Reshaping a minibinder against a cupin domain protein

The surface covered by this binder was a patch of beta strands and the loops around it, where aromatic and aliphatic side chains lay among prolines and charged groups. It belonged to a cupin domain-containing protein from Actinomycetes, and the binder was a mostly helical chain of 89 residues.

Target sequence: MSESAPATAQQDGYRVVDTSETAGGLSTIGKDRFVPVNRVPDGRGLARLWEADGVLFGPAPDSSVESPLFPTAAGVRFWTVTVPPEAPGTPLPAEFHSTETLDVGIVLSGRIVLEMEDGTSTELSAGQAFAQQGTPHNWRNPHTEDAVIAVVMMGWDR

Starting binder: MSYKYILTEEKFEEIKKLAKEYFKKNPEKYKYFLENLDIYEKYYNKLKEELNKNGKAETSIEMLIFILFGSQDFLDEKRYNKIEKILNK

A model of the two together, with the target as the first chain:
């Protein structure tokens, strides 16, 4: 048995291709890069696929300068979030969080439960979408495989 | 890519104060944290050892949320931003 094999996919990631313009104004392929999933141990993962602040249609992010995780007003973030199965016998207490954003997204794989503070919840599976309008919510995965969602977050001026 | 910050003892103590406030407001989460301390302890000890040895440690906000708040939820914007502000002092 290899000494390496954690169950989580710490080396998983996404190829991301953006577009750009040449000096002569022609459309072209811009950066072609690999974005790894960043994970805490036995926990959720995040891949920050693309982002912009203030200038929504500007060039791809400069990897030498880290931007804030959450968007500013008129800012955008495009992520995937990986939610691993809850450990048997040790369910996490619900953690309701909110952001000052409109989040739209779709489940890429697995199944995930969206829980609301009033006790309502719903399960989403691959191909199903959501719009999270800045309300406190909690994501749970009571199943046996990772759930992955793709999300675009759009910031609001407050 | 993984964004890393330089953690000093002073910053670590400030972030621990945030976690104490969180647990005062969320006693059920504190109970869970204490009942499951073994999950967090080895990562906390590794970070603390590095900090003691070098006077600083390199870490992520996500790791700090995990080990100090007992939480995998790094998408709580208020908490994330408070920690980030401390780290950027």
């Amino acid at each position: 048995m290899s000494e390496s094999a954690p169950a989580t996919a710490q080396q998983d990631g996404y190829r991301v291709v953006d577009t750009s313009e040449t000096a002569g104004g022609l459309s072209t392929i811009g950066k072609d890069r690999f974005v790894p999933v960043n994970r805490v141990p036995d926990g959720r993962g995040l891949a920050r696929l693309w982002e912009a602040d203030g200038v929504l249609f500007g060039p791809a992010p400069d990897s030498s300068v880290e931007s804030p995780l959450f968007p500013t007003a008129a800012g955008v973030r495009f992520w995937t979030v990986t939610v691993p199965p809850e450990a048997p016998g040790t369910p996490l207490p619900a953690e309701f969080h909110s952001t000052e954003t409109l989040d739209v997204g779709i489940v890429l794989s697995g199944r995930i439960v969206l829980e609301m503070e009033d006790g309502t919840s719903t399960e989403l599976s691959a191909g199903q979408a959501f719009a999270q309008q800045g309300t406190p919510h909690n994501w749970r995965n009571p199943h046996t495989e990772d759930a992955v969602i793709a999300v675009v977050m759009m910031g609001w001026d407050r | 890519m993984s964004y890393k910050y330089i953690l000093t003892e002073e910053k670590f103590e400030e972030i621990k104060k945030l976690a104490k406030e969180y647990f005062k407001k969320n006693p059920e989460k504190y109970k869970y944290f204490l009942e499951n301390l073994d999950i967090y302890e080895k990562y906390y000890n590794k970070l603390k050892e590095e900090l003691n040895k070098n006077g600083k440690a390199e870490t992520s906000i996500e790791m700090l949320i995990f080990i100090l708040f007992g939480s995998q939820d790094f998408l709580d914007e208020k908490r994330y931003n408070k920690i980030e502000k401390i780290l950027n002092k």

All structures and outcomes here were computed rather than measured, with the effect of each swap inferred from a predicted interface. Each mutant was built on the current lead, meaning the best design up to that point.

The first mutant, Q72R, changed a binder loop glutamine that hydrogen-bonded to the backbone of target Asp42 and rested against Gly43. Next to the starting design, it was predicted to bind worse. It could not be placed reliably on the target, though one possibility is that nearby target Arg44 repelled the added positive charge.

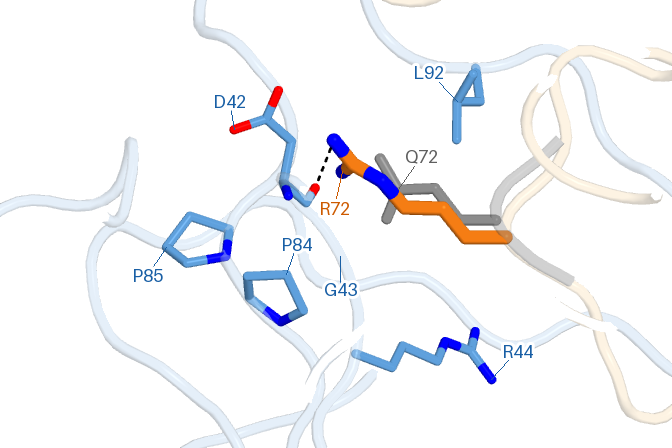
Q72R, with the old side chain in gray, the new one in orange, and target residues including Asp42, Gly43 and Arg44 in blue. These views use one predicted model apiece and draw its polar contacts as dashes; only those that persist from model to model count as bonds in the text.

S71P replaced the neighboring serine, which hydrogen-bonded to target Glu95. This mutant showed better predicted binding and became the current lead. Pro71 lay against target Leu92, and the backbones of binder Gly70 and Pro71 both gained hydrogen bonds to target Arg44. Proline restricts backbone motion, so it may have held the loop in a shape suited to those bonds.

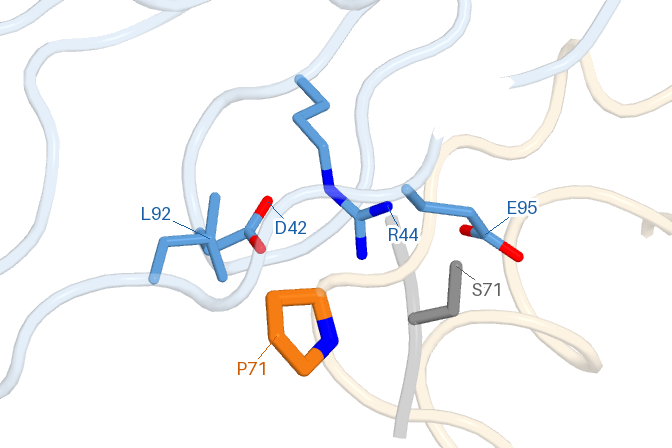
S71P with target Asp42, Arg44, Leu92 and Glu95.

G70I put a branched side chain on the glycine whose backbone now bonded to target Arg44. With the current lead as the baseline, it sharply lowered predicted affinity. No dependable bound arrangement emerged. Glycine fits tight spaces and backbone angles that isoleucine cannot, and the loop probably needed one of those freedoms.

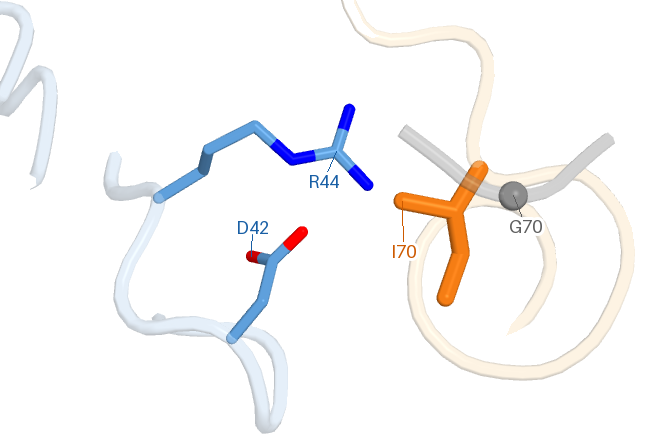
G70I laid onto the earlier design's pose, beside target Asp42 and Arg44.

Y43E and L75F came together. Binder Tyr43, in the second helix, touched target Pro41, while the loop residue Leu75 touched target Trp79 and Val81. Applied to this binder, the pair was predicted to be about neutral for binding, and it was not kept. Glu43 still met Pro41, and Phe75 reached additional hydrophobic residues, so a gain and a loss might have cancelled.

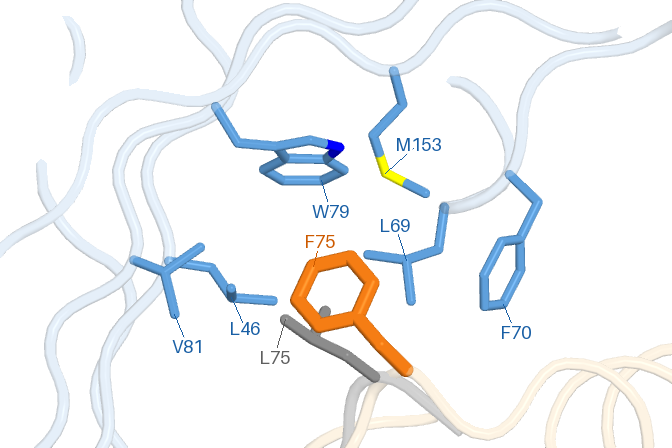
L75F among target Leu46, Leu69, Phe70, Trp79, Val81 and Met153.

Y43I changed only the tyrosine resting on target Pro41. In silico, it lowered affinity for the target. Ile43 retained that contact, and binder Lys29 gained a salt bridge to target Glu95, but binder Glu62 lost a hydrogen bond to target Asn38 and binder Leu75 left target Val81. A flat aromatic ring may have covered the proline better than a branched chain.

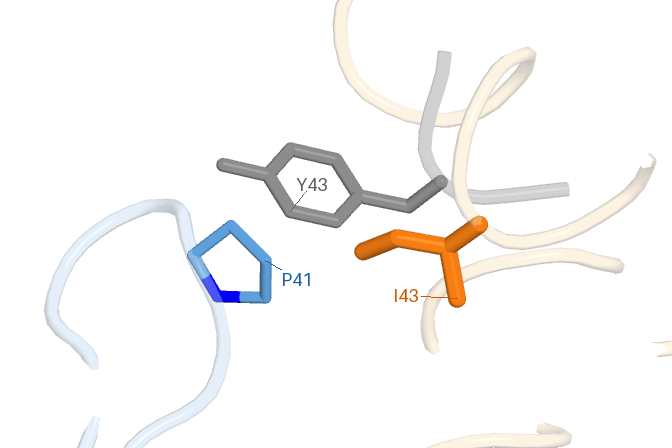
Y43I beside target Pro41.

Y3K replaced a tyrosine near the binder's amino terminus that leaned on target Arg48 and Glu66. The mutant was predicted to bind about as well as the current lead, which stayed in place. Lys3 touched Glu66 and made a backbone hydrogen bond to it, while binder Glu77 gained a salt bridge to target Arg158. These may have offset lost contacts with target Arg48 and Asn38.

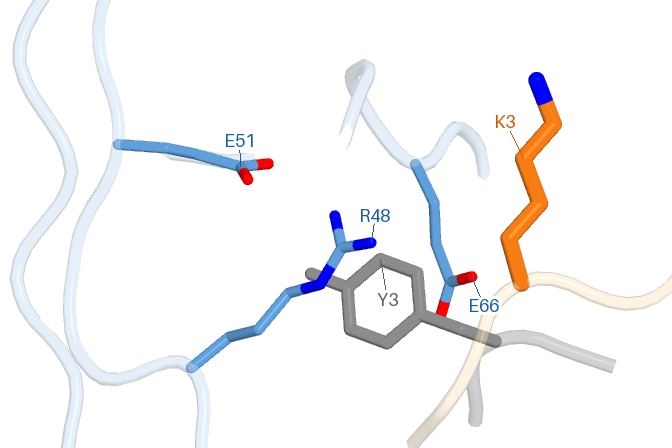
Y3K with target Arg48, Glu51 and Glu66.

E28W and F74Y altered binder Glu28, which grazed target Pro93, and binder Phe74, which lay across target Arg44, Gly45 and Leu46. The mutant showed far poorer predicted binding. Its position on the target was uncertain, so either the bulky tryptophan or the tyrosine's added hydroxyl could have been responsible.

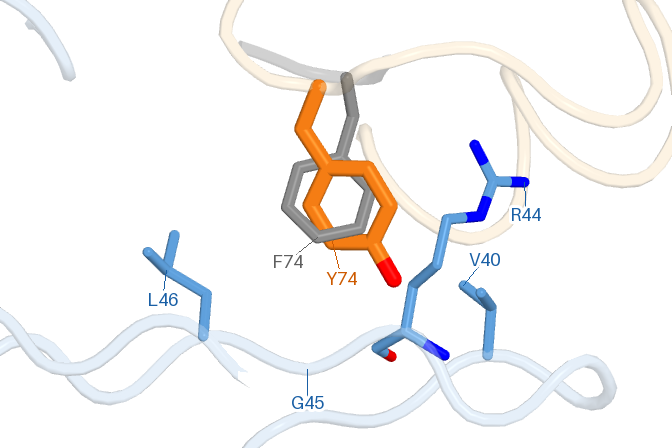
F74Y with target Val40, Arg44, Gly45 and Leu46.

L75F was then made alone, replacing the leucine on target Trp79 and Val81. Relative to the current lead, it raised predicted affinity and was carried forward. Phe75 kept both contacts and added target Leu46, Leu69, Phe70 and Met153, apparently filling a hydrophobic pocket more completely. This suggested that Y43E had masked the benefit earlier.

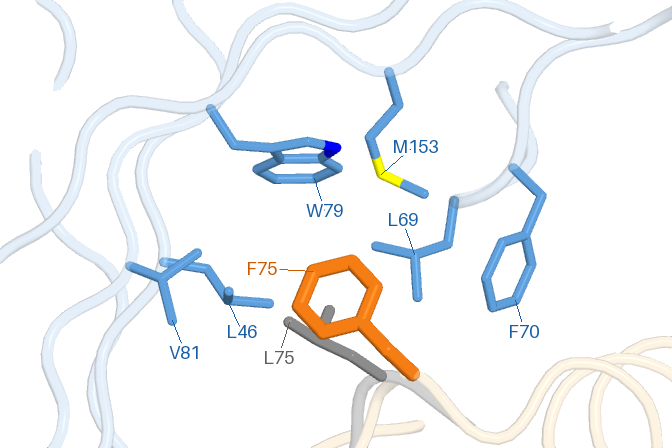
L75F with target Leu46, Leu69, Phe70, Trp79, Val81 and Met153.

Y32K and E77Q followed. Binder Tyr32 touched target Leu92, while binder Glu77 touched target Phe70 and hydrogen-bonded to the backbone of Glu100. Together the swaps were predicted to benefit binding, and both were kept. Lys32 still lay along Leu92 and now bonded to the backbone of target Pro88 and Thr90, as suits an amino group facing loop carbonyls. Gln77 preserved the old contacts and added target Thr99. Either swap could have supplied the gain.

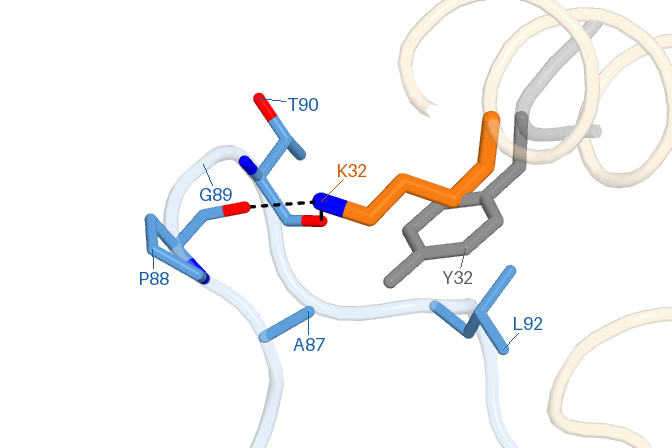
Y32K beside target Ala87, Pro88, Gly89, Thr90 and Leu92.

The next mutant combined E62L, D73E and D76N. Binder Glu62 touched target Leu46, and both aspartates touched target His97, with Asp73 hydrogen-bonding to it and Asp76 also close to the like-charged target Glu95. In silico, affinity fell steeply. Leu62 stayed on Leu46, Glu73 reached target Trp139 and Asn76 took over the histidine bond, but binder Pro71 lost its backbone bond to target Arg44. A disturbed loop may have been the cause, though no single swap could be blamed.

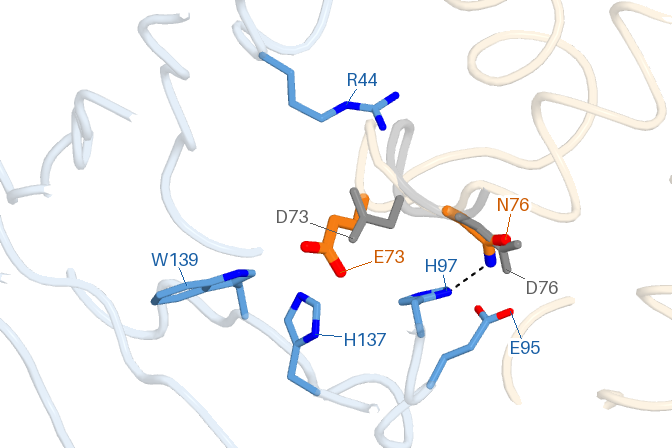
D76N and D73E with target residues including Arg44, Glu95, His97 and Trp139.

K29F, N52K and E84I were made together. Binder Lys29 rested on target Glu95, binder Asn52 had no consistent partner, and binder Glu84 only brushed target Pro68. This mutant was predicted to bind better than the current lead and replaced it. Phe29 spread over target Leu92, Pro93 and Glu95, and binder Glu35 gained hydrogen bonds to target Thr90. Since Lys52 and Ile84 made little or no contact, the new ring was a plausible contributor, although the swaps were not separated.

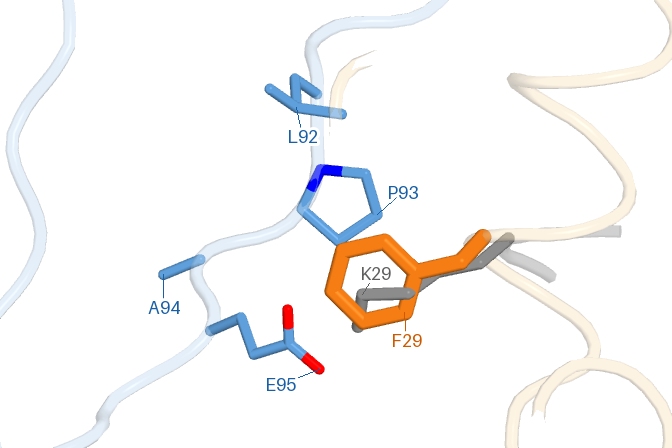
K29F with target Leu92, Pro93, Ala94 and Glu95.

P71K removed the proline that touched target Leu92 and bonded through its backbone to Arg44. The mutant showed much poorer modelled binding. Lys71 formed a salt bridge with target Glu95, but both proline contacts disappeared, as did those between binder Glu35 and target Thr90. As with serine, a polar link to Glu95 seemed worth less than the loop shape that proline supported.

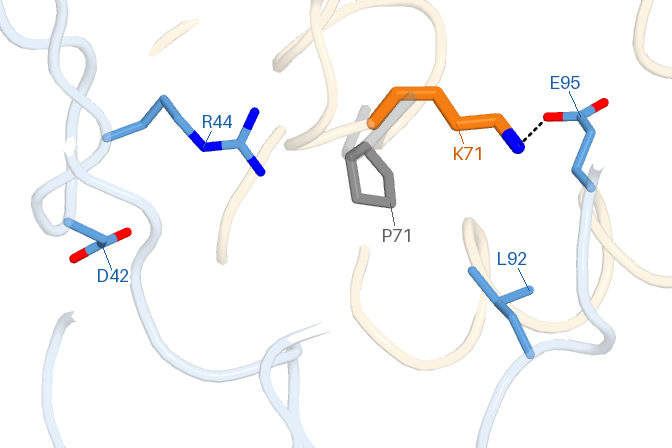
P71K with target Asp42, Arg44, Leu92 and Glu95.

F74E exchanged the ring lying on target Val40, Arg44 and Leu46 for an acid. Against the current lead, it greatly lowered predicted affinity. No trustworthy placement was found. Any attraction to the arginine probably failed to repay the loss of nonpolar contact.

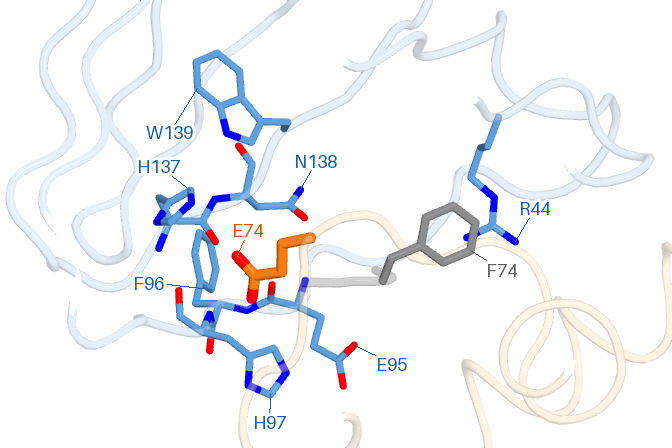
F74E laid onto the earlier design's pose, with target residues including Arg44, Glu95, His97 and Trp139.

D76H and Y80L changed the aspartate beside target Glu95 and His97, and a fourth-helix tyrosine that covered target Pro68, Leu69 and Phe70 and bonded to the Leu69 backbone. The pair was predicted to be detrimental to binding. His76 touched Glu95 and His97 without the charge conflict, but Leu80 lost both Pro68 and the hydrogen bond. Those losses may have outweighed any relief, although the histidine could also have hurt.

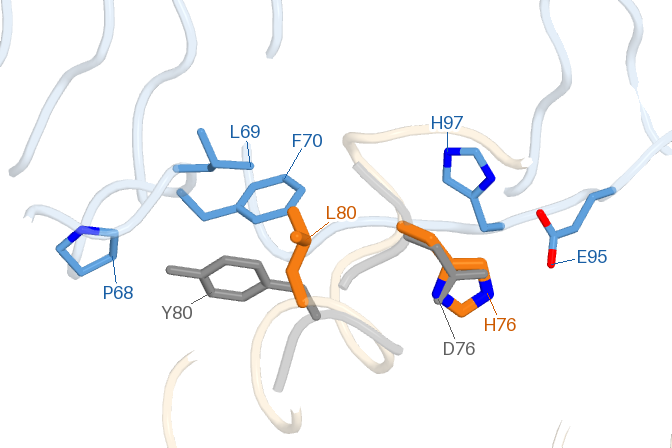
Y80L and D76H with target Pro68, Leu69, Phe70, Glu95 and His97.

F75D replaced the ring enclosed by target Leu46, Leu69, Phe70, Trp79 and Met153. In silico, the swap reduced affinity. Asp75 kept only Phe70 from that group and hydrogen-bonded to target His97. A short, charged side chain presumably left the oily pocket unfilled.

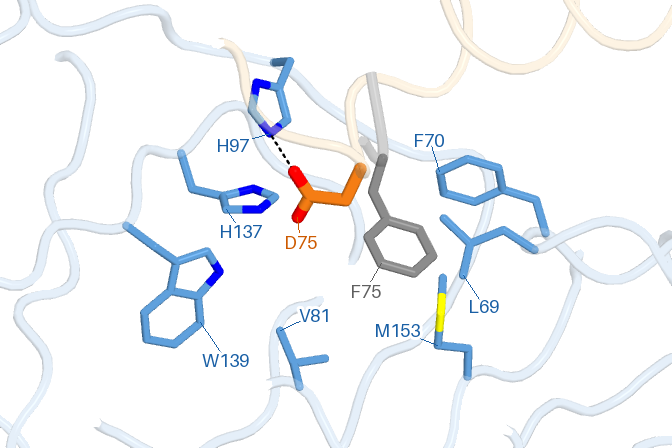
F75D with target residues including Leu69, Phe70, His97 and Met153.

Y3K was next paired with K32Y. Binder Tyr3 by now touched target Arg48 and bonded to Glu51, while binder Lys32 bonded to the backbone of target Ala87, Pro88 and Thr90. The mutant was expected to bind worse than the current lead. Lys3 touched target Glu66, and Tyr32 lay along target Thr90 through Pro93 without the lysine's hydrogen bonds. Because Y3K had been about neutral in an earlier lead, losing Lys32 was the likelier cause.

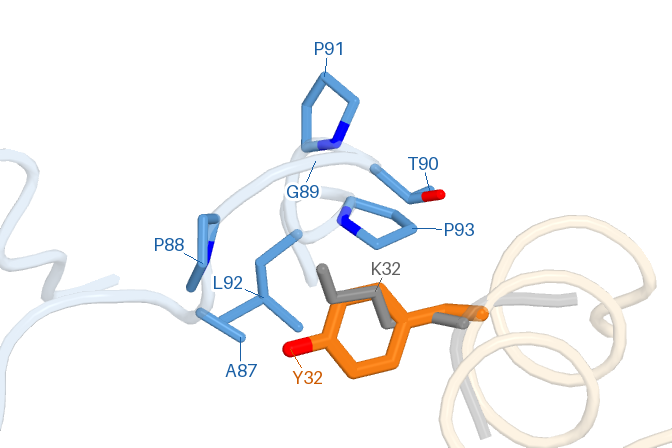
K32Y beside the target loop from Ala87 to Pro93.

F29E changed the ring covering target Leu92, Pro93 and Glu95. This mutant showed far weaker predicted binding. Glu29 gave up that packing and brought a negative charge close to Glu95, while binder Tyr22, Glu28 and Lys32 also lost contacts. Repulsion and lost nonpolar surface probably acted together.

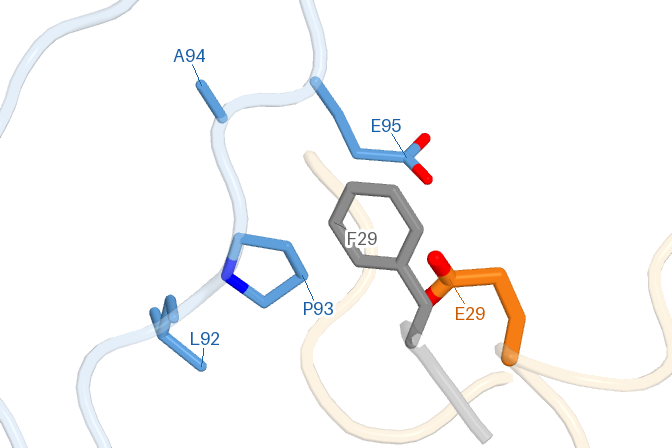
F29E with target Leu92, Pro93, Ala94 and Glu95.

The best design overall carried K29F, Y32K, N52K, S71P, L75F, E77Q and E84I. It was predicted to bind far better than the starting binder, and its interface was modelled with confidence.

Final binder: MSYKYILTEEKFEEIKKLAKEYFKKNPEFYKKFLENLDIYEKYYNKLKEELKKNGKAETSIEMLIFILFGPQDFFDQKRYNKIIKILNK

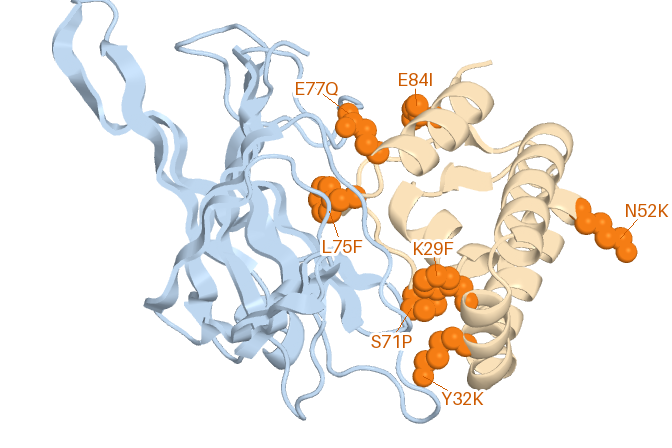
The final complex, with the target in pale blue, the binder in pale orange, and side chains that differ from the start as orange spheres.

For this target, the predictions favored a binder loop with Gly70 and Pro71 presenting their backbone to target Arg44, and with glutamine retained at position 72. They also favored aromatic rings on nonpolar patches: binder Phe74 over target Val40 and Leu46, binder Phe75 in the pocket around target Trp79, binder Phe29 on target Leu92 and Pro93, and binder Tyr43 on target Pro41. Evidence from combined swaps, and therefore less certain, supported binder Lys32 against the target backbone near Pro88 and binder Tyr80 against target Leu69. The changes they disfavored in the binder were acids at positions 29, 74 and 75, a bulky residue at 70, and long positive side chains at 71 and 72, even where a new salt bridge or hydrogen bond came in exchange.